Scientist: How can a small protein grip a mostly beta-strand surface where greasy side chains lie among polar groups that water already satisfies? The target is a lachesin-like protein from Acropora, possibly just one domain of it.

Target: MPFTLYCLLFGILVFFPETDGANLTWNEPPPTQIVQAALNTVDHFSSTQLHEGTNNANLSWQFDLHALRFTSLAIFFGTTIIAGVGSSGFGPQPGFENQYGIDWISNQNFIRLIIFRVTFEQNGTYTCLVTAGQRTGFVSFRFESIVQVDVVDPALNNIIISSDVNVTAPAELTLNCSADGIPKPTITWVRLPVNTVVTMPLNITGEKDTGSYRCTADNGVGKPLTKDVFVDVQCDSSYG

The starting 69-residue minibinder: MKIKKKKRKTFKIEKGDYKGDVTLFLEEDEDGNLYVNDALAFVYPKDSKNPKEDFRVLDLKEFIEFINS

Colleague: It must repay the cost of displacing that water. All structures and binding effects here are predictions, not experimental results.

Scientist: What does F11L+K52L+V57F do to the binder?

Colleague: The start has no reliable docked position, so the old residues have no assignable contacts. The modelled interaction gets weaker. This mutant also fails to settle, leaving no structural explanation.

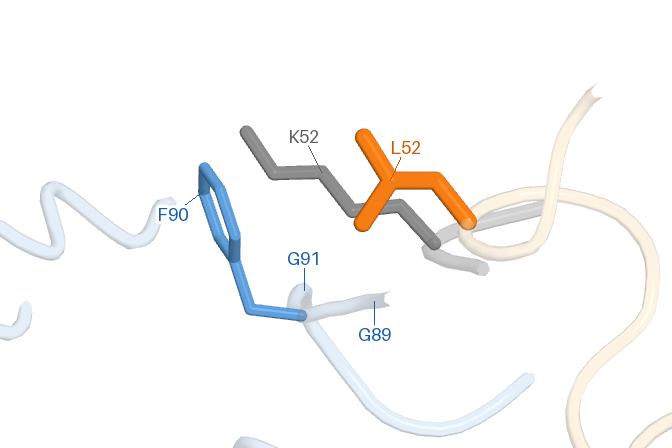
K52L near target Gly89, Phe90 and Gly91, with the old binder overlaid on the new pose (old side chain gray, new orange, target blue). Only one of the repeated predictions is pictured each time, with dashes for its possible hydrogen bonds; the text goes by what most predictions agree on, which may be fewer bonds.

Scientist: And L40F, in the third strand?

Colleague: Leu40 has no known partner in the start. The score is essentially unchanged, and placement stays uncertain.

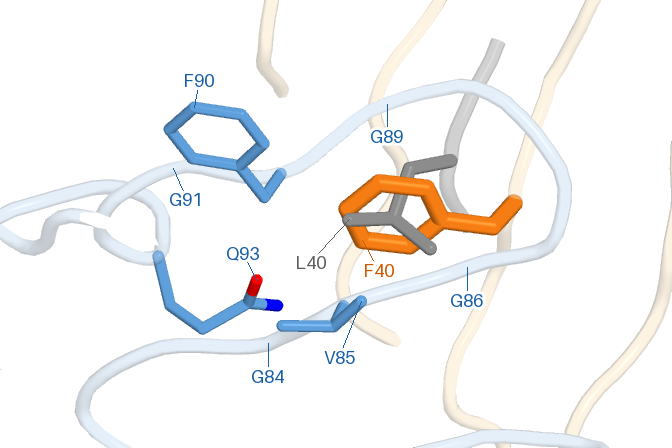
L40F beside target Gly84, Val85, Gly86 and Phe90.

Scientist: What about D21V+F25E+P51K?

Colleague: These second-strand and loop residues likewise lack defined contacts. The calculation disfavors the mutant, and with docking still unresolved, the cause is unclear.

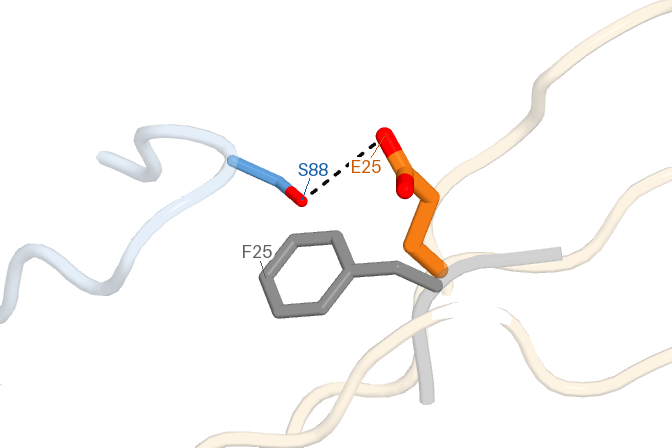
F25E near target Ser88, with the old binder overlaid on the new pose.

Scientist: And V57S?

Colleague: Val57, in the fourth strand, has no established partner either. The modelled interaction gets far stronger, making this the current lead. The binder now docks, and Ser57 hydrogen-bonds to target Ser72. A small hydroxyl probably suits that polar spot better than valine's methyl groups.

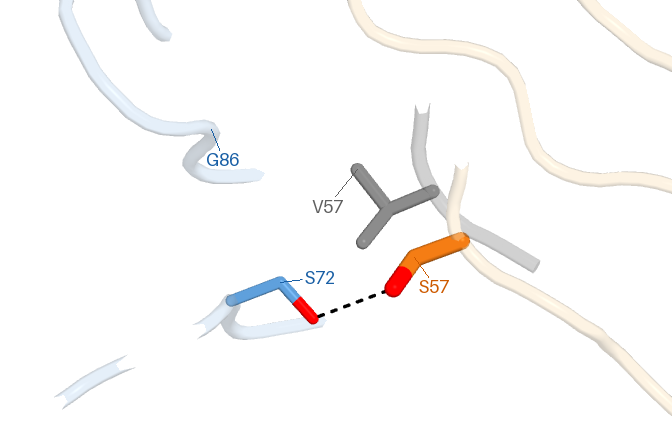
V57S with target Ser72 and Gly86.

Scientist: What happens with D21N?

Colleague: In the current lead, Asp21 rests against target Pro94. The edit is predicted to destabilize the complex greatly. Docking becomes unreliable, which that contact hardly explains, since asparagine is nearly the same shape.

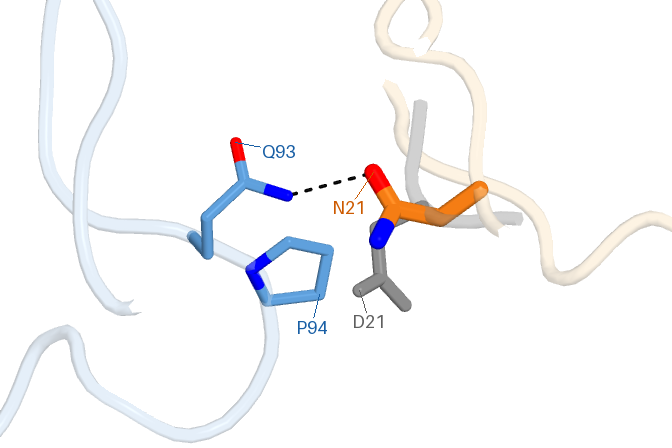
D21N near target Gln93 and Pro94.

Scientist: And R8L+D21Q?

Colleague: Besides Asp21's contact, first-strand Arg8 lies against target Gly91 and hydrogen-bonds to the Pro92 backbone. This should be a much weaker binder, by prediction, with no settled pose. Leucine cannot make that hydrogen bond, though either edit could be responsible.

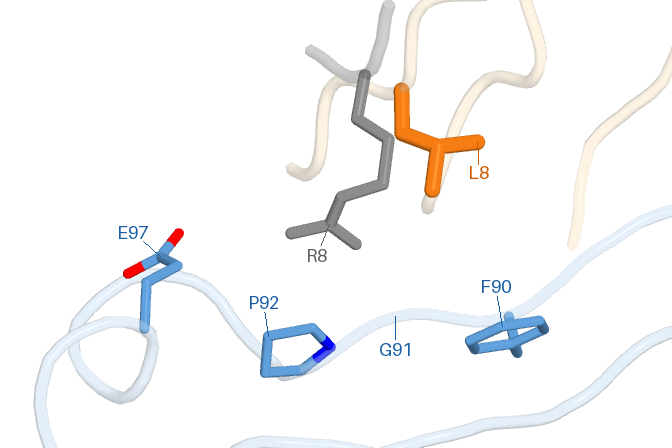
R8L near target Phe90, Gly91, Pro92 and Glu97.

Scientist: How does F25D+L40F+D59N fare?

Colleague: Phe25 covers target Gly89 and Phe90, Leu40 lies along target Gly84, Val85 and Gly86, and Asp59 has no lasting contact. The mutant is far inferior by the score and loses its defined placement. Swapping an aromatic ring for a charge beside Phe90 may be costly, but that edit isn't isolated.

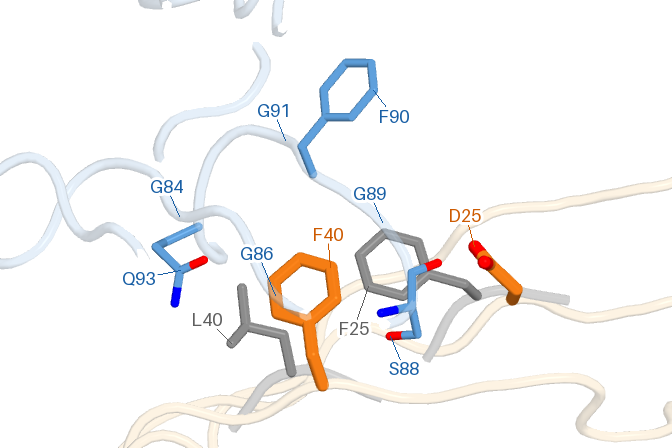
L40F+F25D with target Gly84, Gly86, Gly89 and Phe90.

Scientist: What of D38H?

Colleague: Third-strand Asp38 hydrogen-bonds to target Ser87 and Ser88, including the Ser88 backbone. The calculation strongly disfavors histidine, and the pose becomes uncertain. A bulkier ring probably cannot replace a compact carboxylate that accepts hydrogen bonds from this loop.

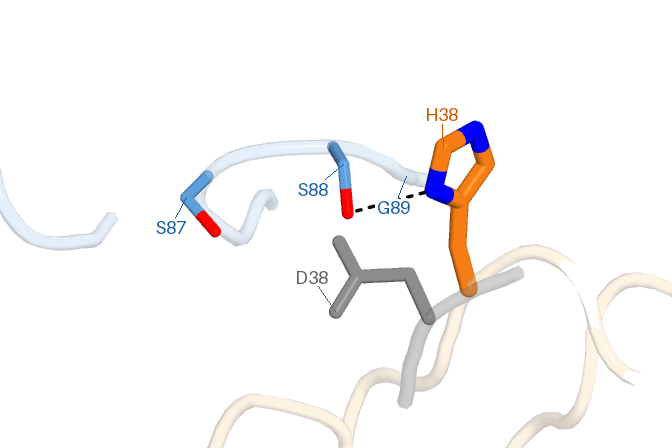
D38H beside target Ser87, Ser88 and Gly89.

Scientist: And V22I?

Colleague: Val22, in the second strand, only grazes target Pro94. The modelled interaction gets much weaker, and no dependable pose remains. So marginal a contact doesn't explain it.

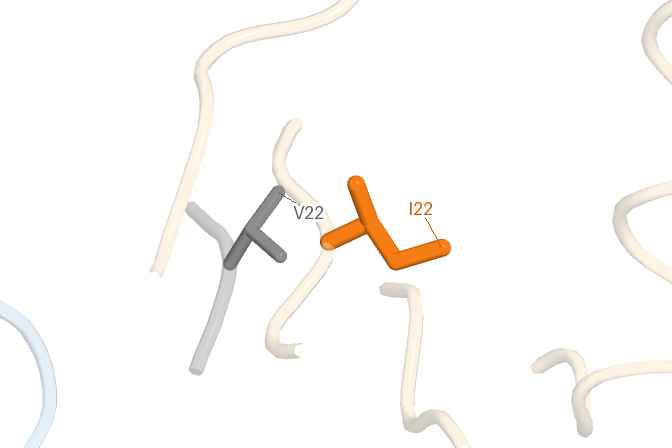
V22I, with no target residue close enough to draw.

Scientist: What does R8V do?

Colleague: It replaces the arginine reaching target Gly91 and the Pro92 backbone. This is expected to be a weaker binder. Val8 keeps no consistent contact, presumably because it is short and has no side-chain hydrogen-bond donor, which leucine also lacks.

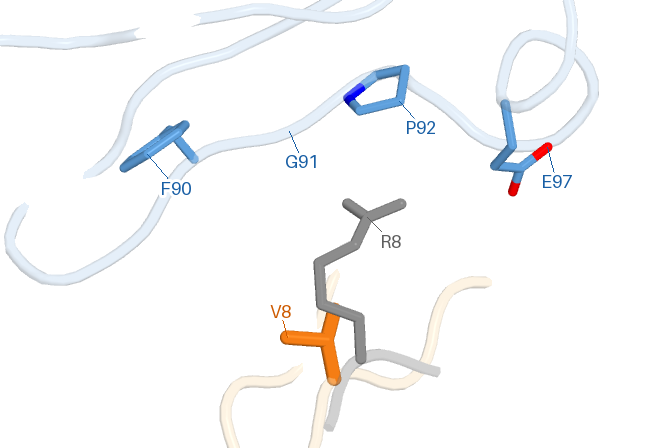
R8V near target Phe90, Gly91, Pro92 and Glu97.

Scientist: And D38E+K52D+R56W?

Colleague: Asp38 holds the serine loop, while Arg56 brushes target Arg142. Binder loop residue Lys52 lies against target Phe76 and Thr127, hydrogen-bonds to Thr127, and forms a salt bridge with Glu144; its backbone bonds to Arg142. The edits are predicted to destabilize the complex severely, and the docking is lost. Asp52 could repel Glu144 and Glu38 could overreach the serines, but their effects can't be separated.

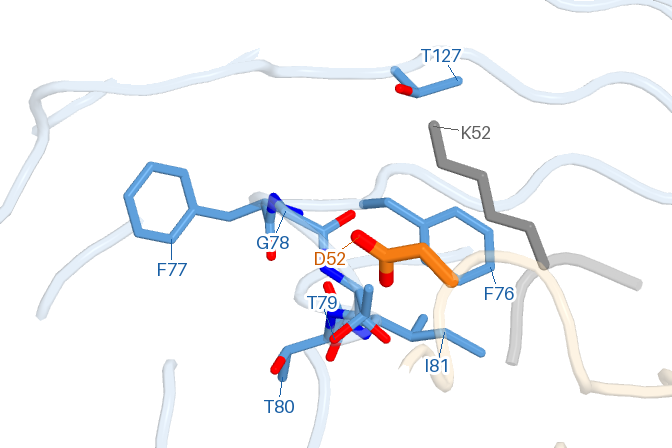
K52D near target Phe76, Ile81 and Thr127, with the mutant overlaid on the earlier design's pose.

Scientist: What about P51I+F55Y, in that same binder loop?

Colleague: Pro51 touches target Thr79. Phe55 sits against target Ala74, Phe76, Ile81, Leu129 and Arg142, with a backbone hydrogen bond to Arg142. The pair is superior by the score and joins V57S in the current lead. Ile51 meets Phe76 and Ile81, Tyr55 retains packing on Phe76, Leu129 and Arg142, and Lys52 gains Leu129. The loop may fit this hydrophobic patch better, though neither edit can claim sole credit.

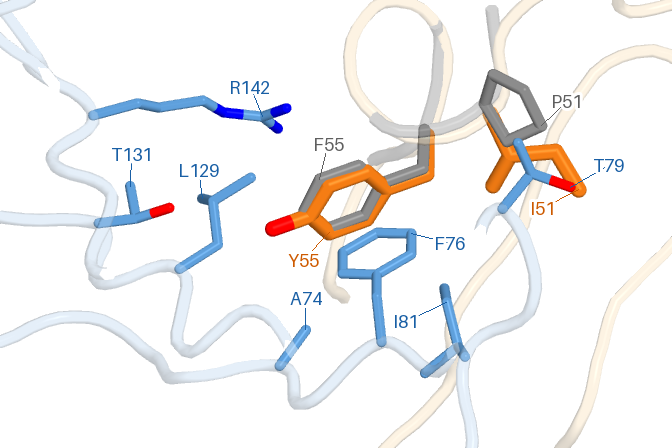
F55Y+P51I with target Phe76, Thr79, Ile81, Leu129 and Arg142.

Scientist: And D38N+L40F?

Colleague: Asp38 bonds to both target serines, and Leu40 covers target Gly84 through Gly86. The modelled interaction gets weaker. Asn38 keeps a bond to Ser88 but loses Ser87 and the backbone bond, while Phe40 trades Val85 for Gly89 and Phe90. The thinner hydrogen bonding is a plausible cause; L40F alone was neutral, but only in an undocked design.

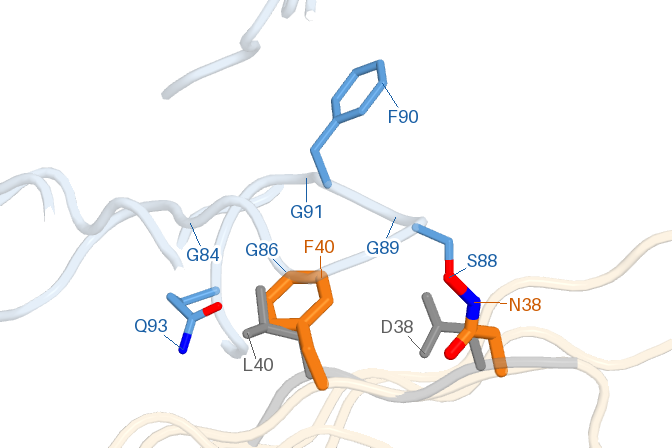
L40F+D38N with target Gly84, Gly86, Ser88 and Phe90.

Scientist: How about F42Y?

Colleague: Third-strand Phe42 nestles against target Ala74, Ile81, Gly84 and Gln93. Tyrosine is heavily disfavored by the calculation, although it keeps those contacts and adds a hydrogen bond to the target's Leu73 backbone. Perhaps burying the hydroxyl costs more than that bond repays; the contacts alone don't account for the drop.

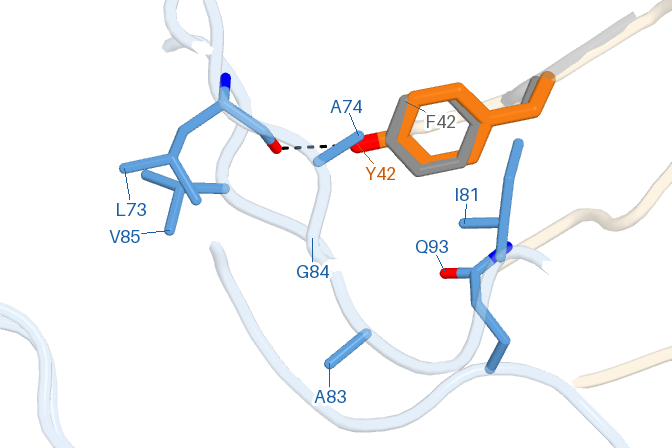
F42Y among target Leu73, Ala74, Ile81, Gly84 and Gln93.

Scientist: And I13L+G20L+N37D?

Colleague: None of these strand residues touches the target consistently. The mutant is expected to be a stronger binder, and all three edits enter the current lead. The new residues make no lasting contacts either, so any benefit may be indirect, perhaps through the binder's own fold.

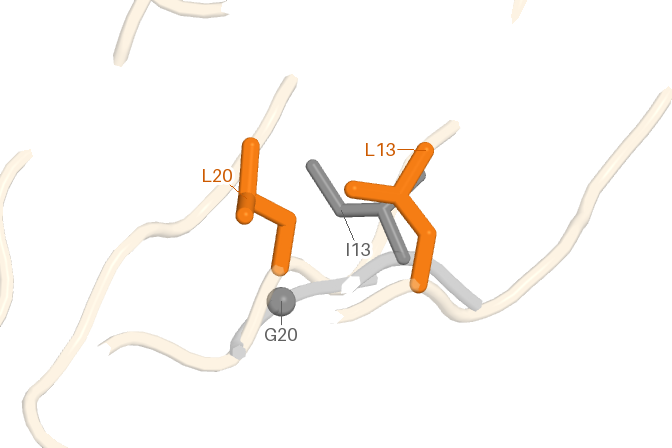
I13L+G20L, with no target residue close enough to draw.

Scientist: What does K19L+D21N do?

Colleague: Lys19 has no regular target partner, and Asp21 still rests on target Pro94. The modelled interaction is about as strong as before, so the current lead stays. Leu19 makes no lasting contact, and Asn21 keeps Pro94. Since D21N alone was very costly earlier, its effect apparently depends on the surrounding sequence.

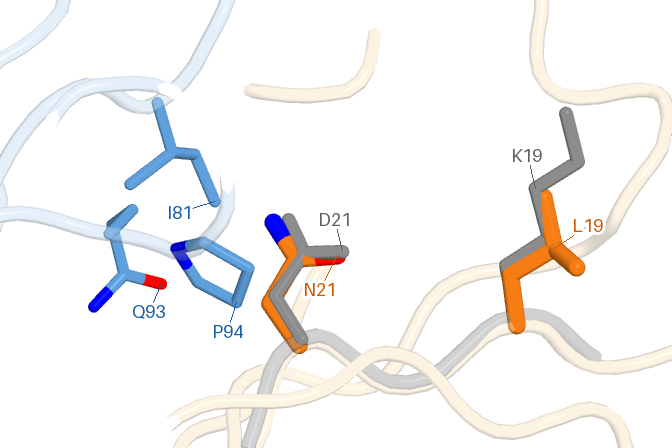
D21N+K19L with target Ile81, Gln93 and Pro94.

Scientist: Which design is best overall?

Colleague: The one carrying I13L+G20L+N37D+P51I+F55Y+V57S. It is far superior to the start by the score, with a confidently predicted interface.

Its sequence: MKIKKKKRKTFKLEKGDYKLDVTLFLEEDEDGNLYVDDALAFVYPKDSKNIKEDYRSLDLKEFIEFINS

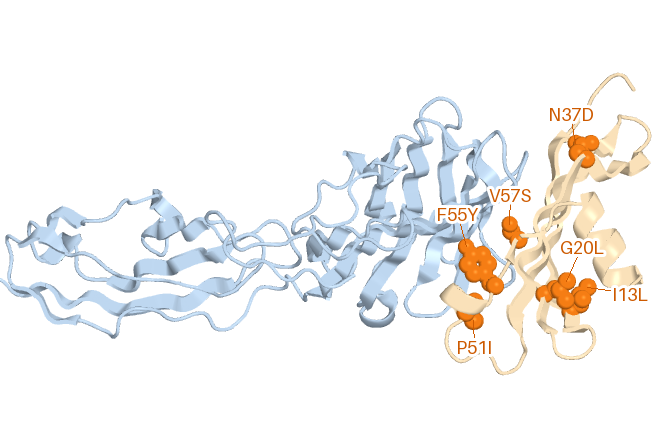
The final complex, with target pale blue, binder pale orange and side chains that differ from the start as orange spheres.

Scientist: So what does this target want from a binder?

Colleague: The predictions favor hydrophobic packing framed by well-placed polar groups. Binder Phe42, Ile51 and Tyr55 cover the target patch around Ala74, Phe76, Ile81 and Leu129, while Leu40 and Phe25 lie along the target's glycine-rich stretch from Gly84 to Phe90.

Around these, they favor a small hydroxyl at binder position 57 for target Ser72, a short carboxylate at 38 for Ser87 and Ser88, and a long donor at 8 for the Pro92 backbone. Binder Lys52 supplies a positive charge for target Glu144. Binder Thr10, Lys12 and Asp21 flank target Pro94, with Thr10 also bonding to Glu97.

The calculations argue against tyrosine at 42, histidine at 38, valine at 8 and isoleucine at 22. Less certainly, since those edits came with others, they discourage acidic residues at 25 and 52, and asparagine or glutamate at 38.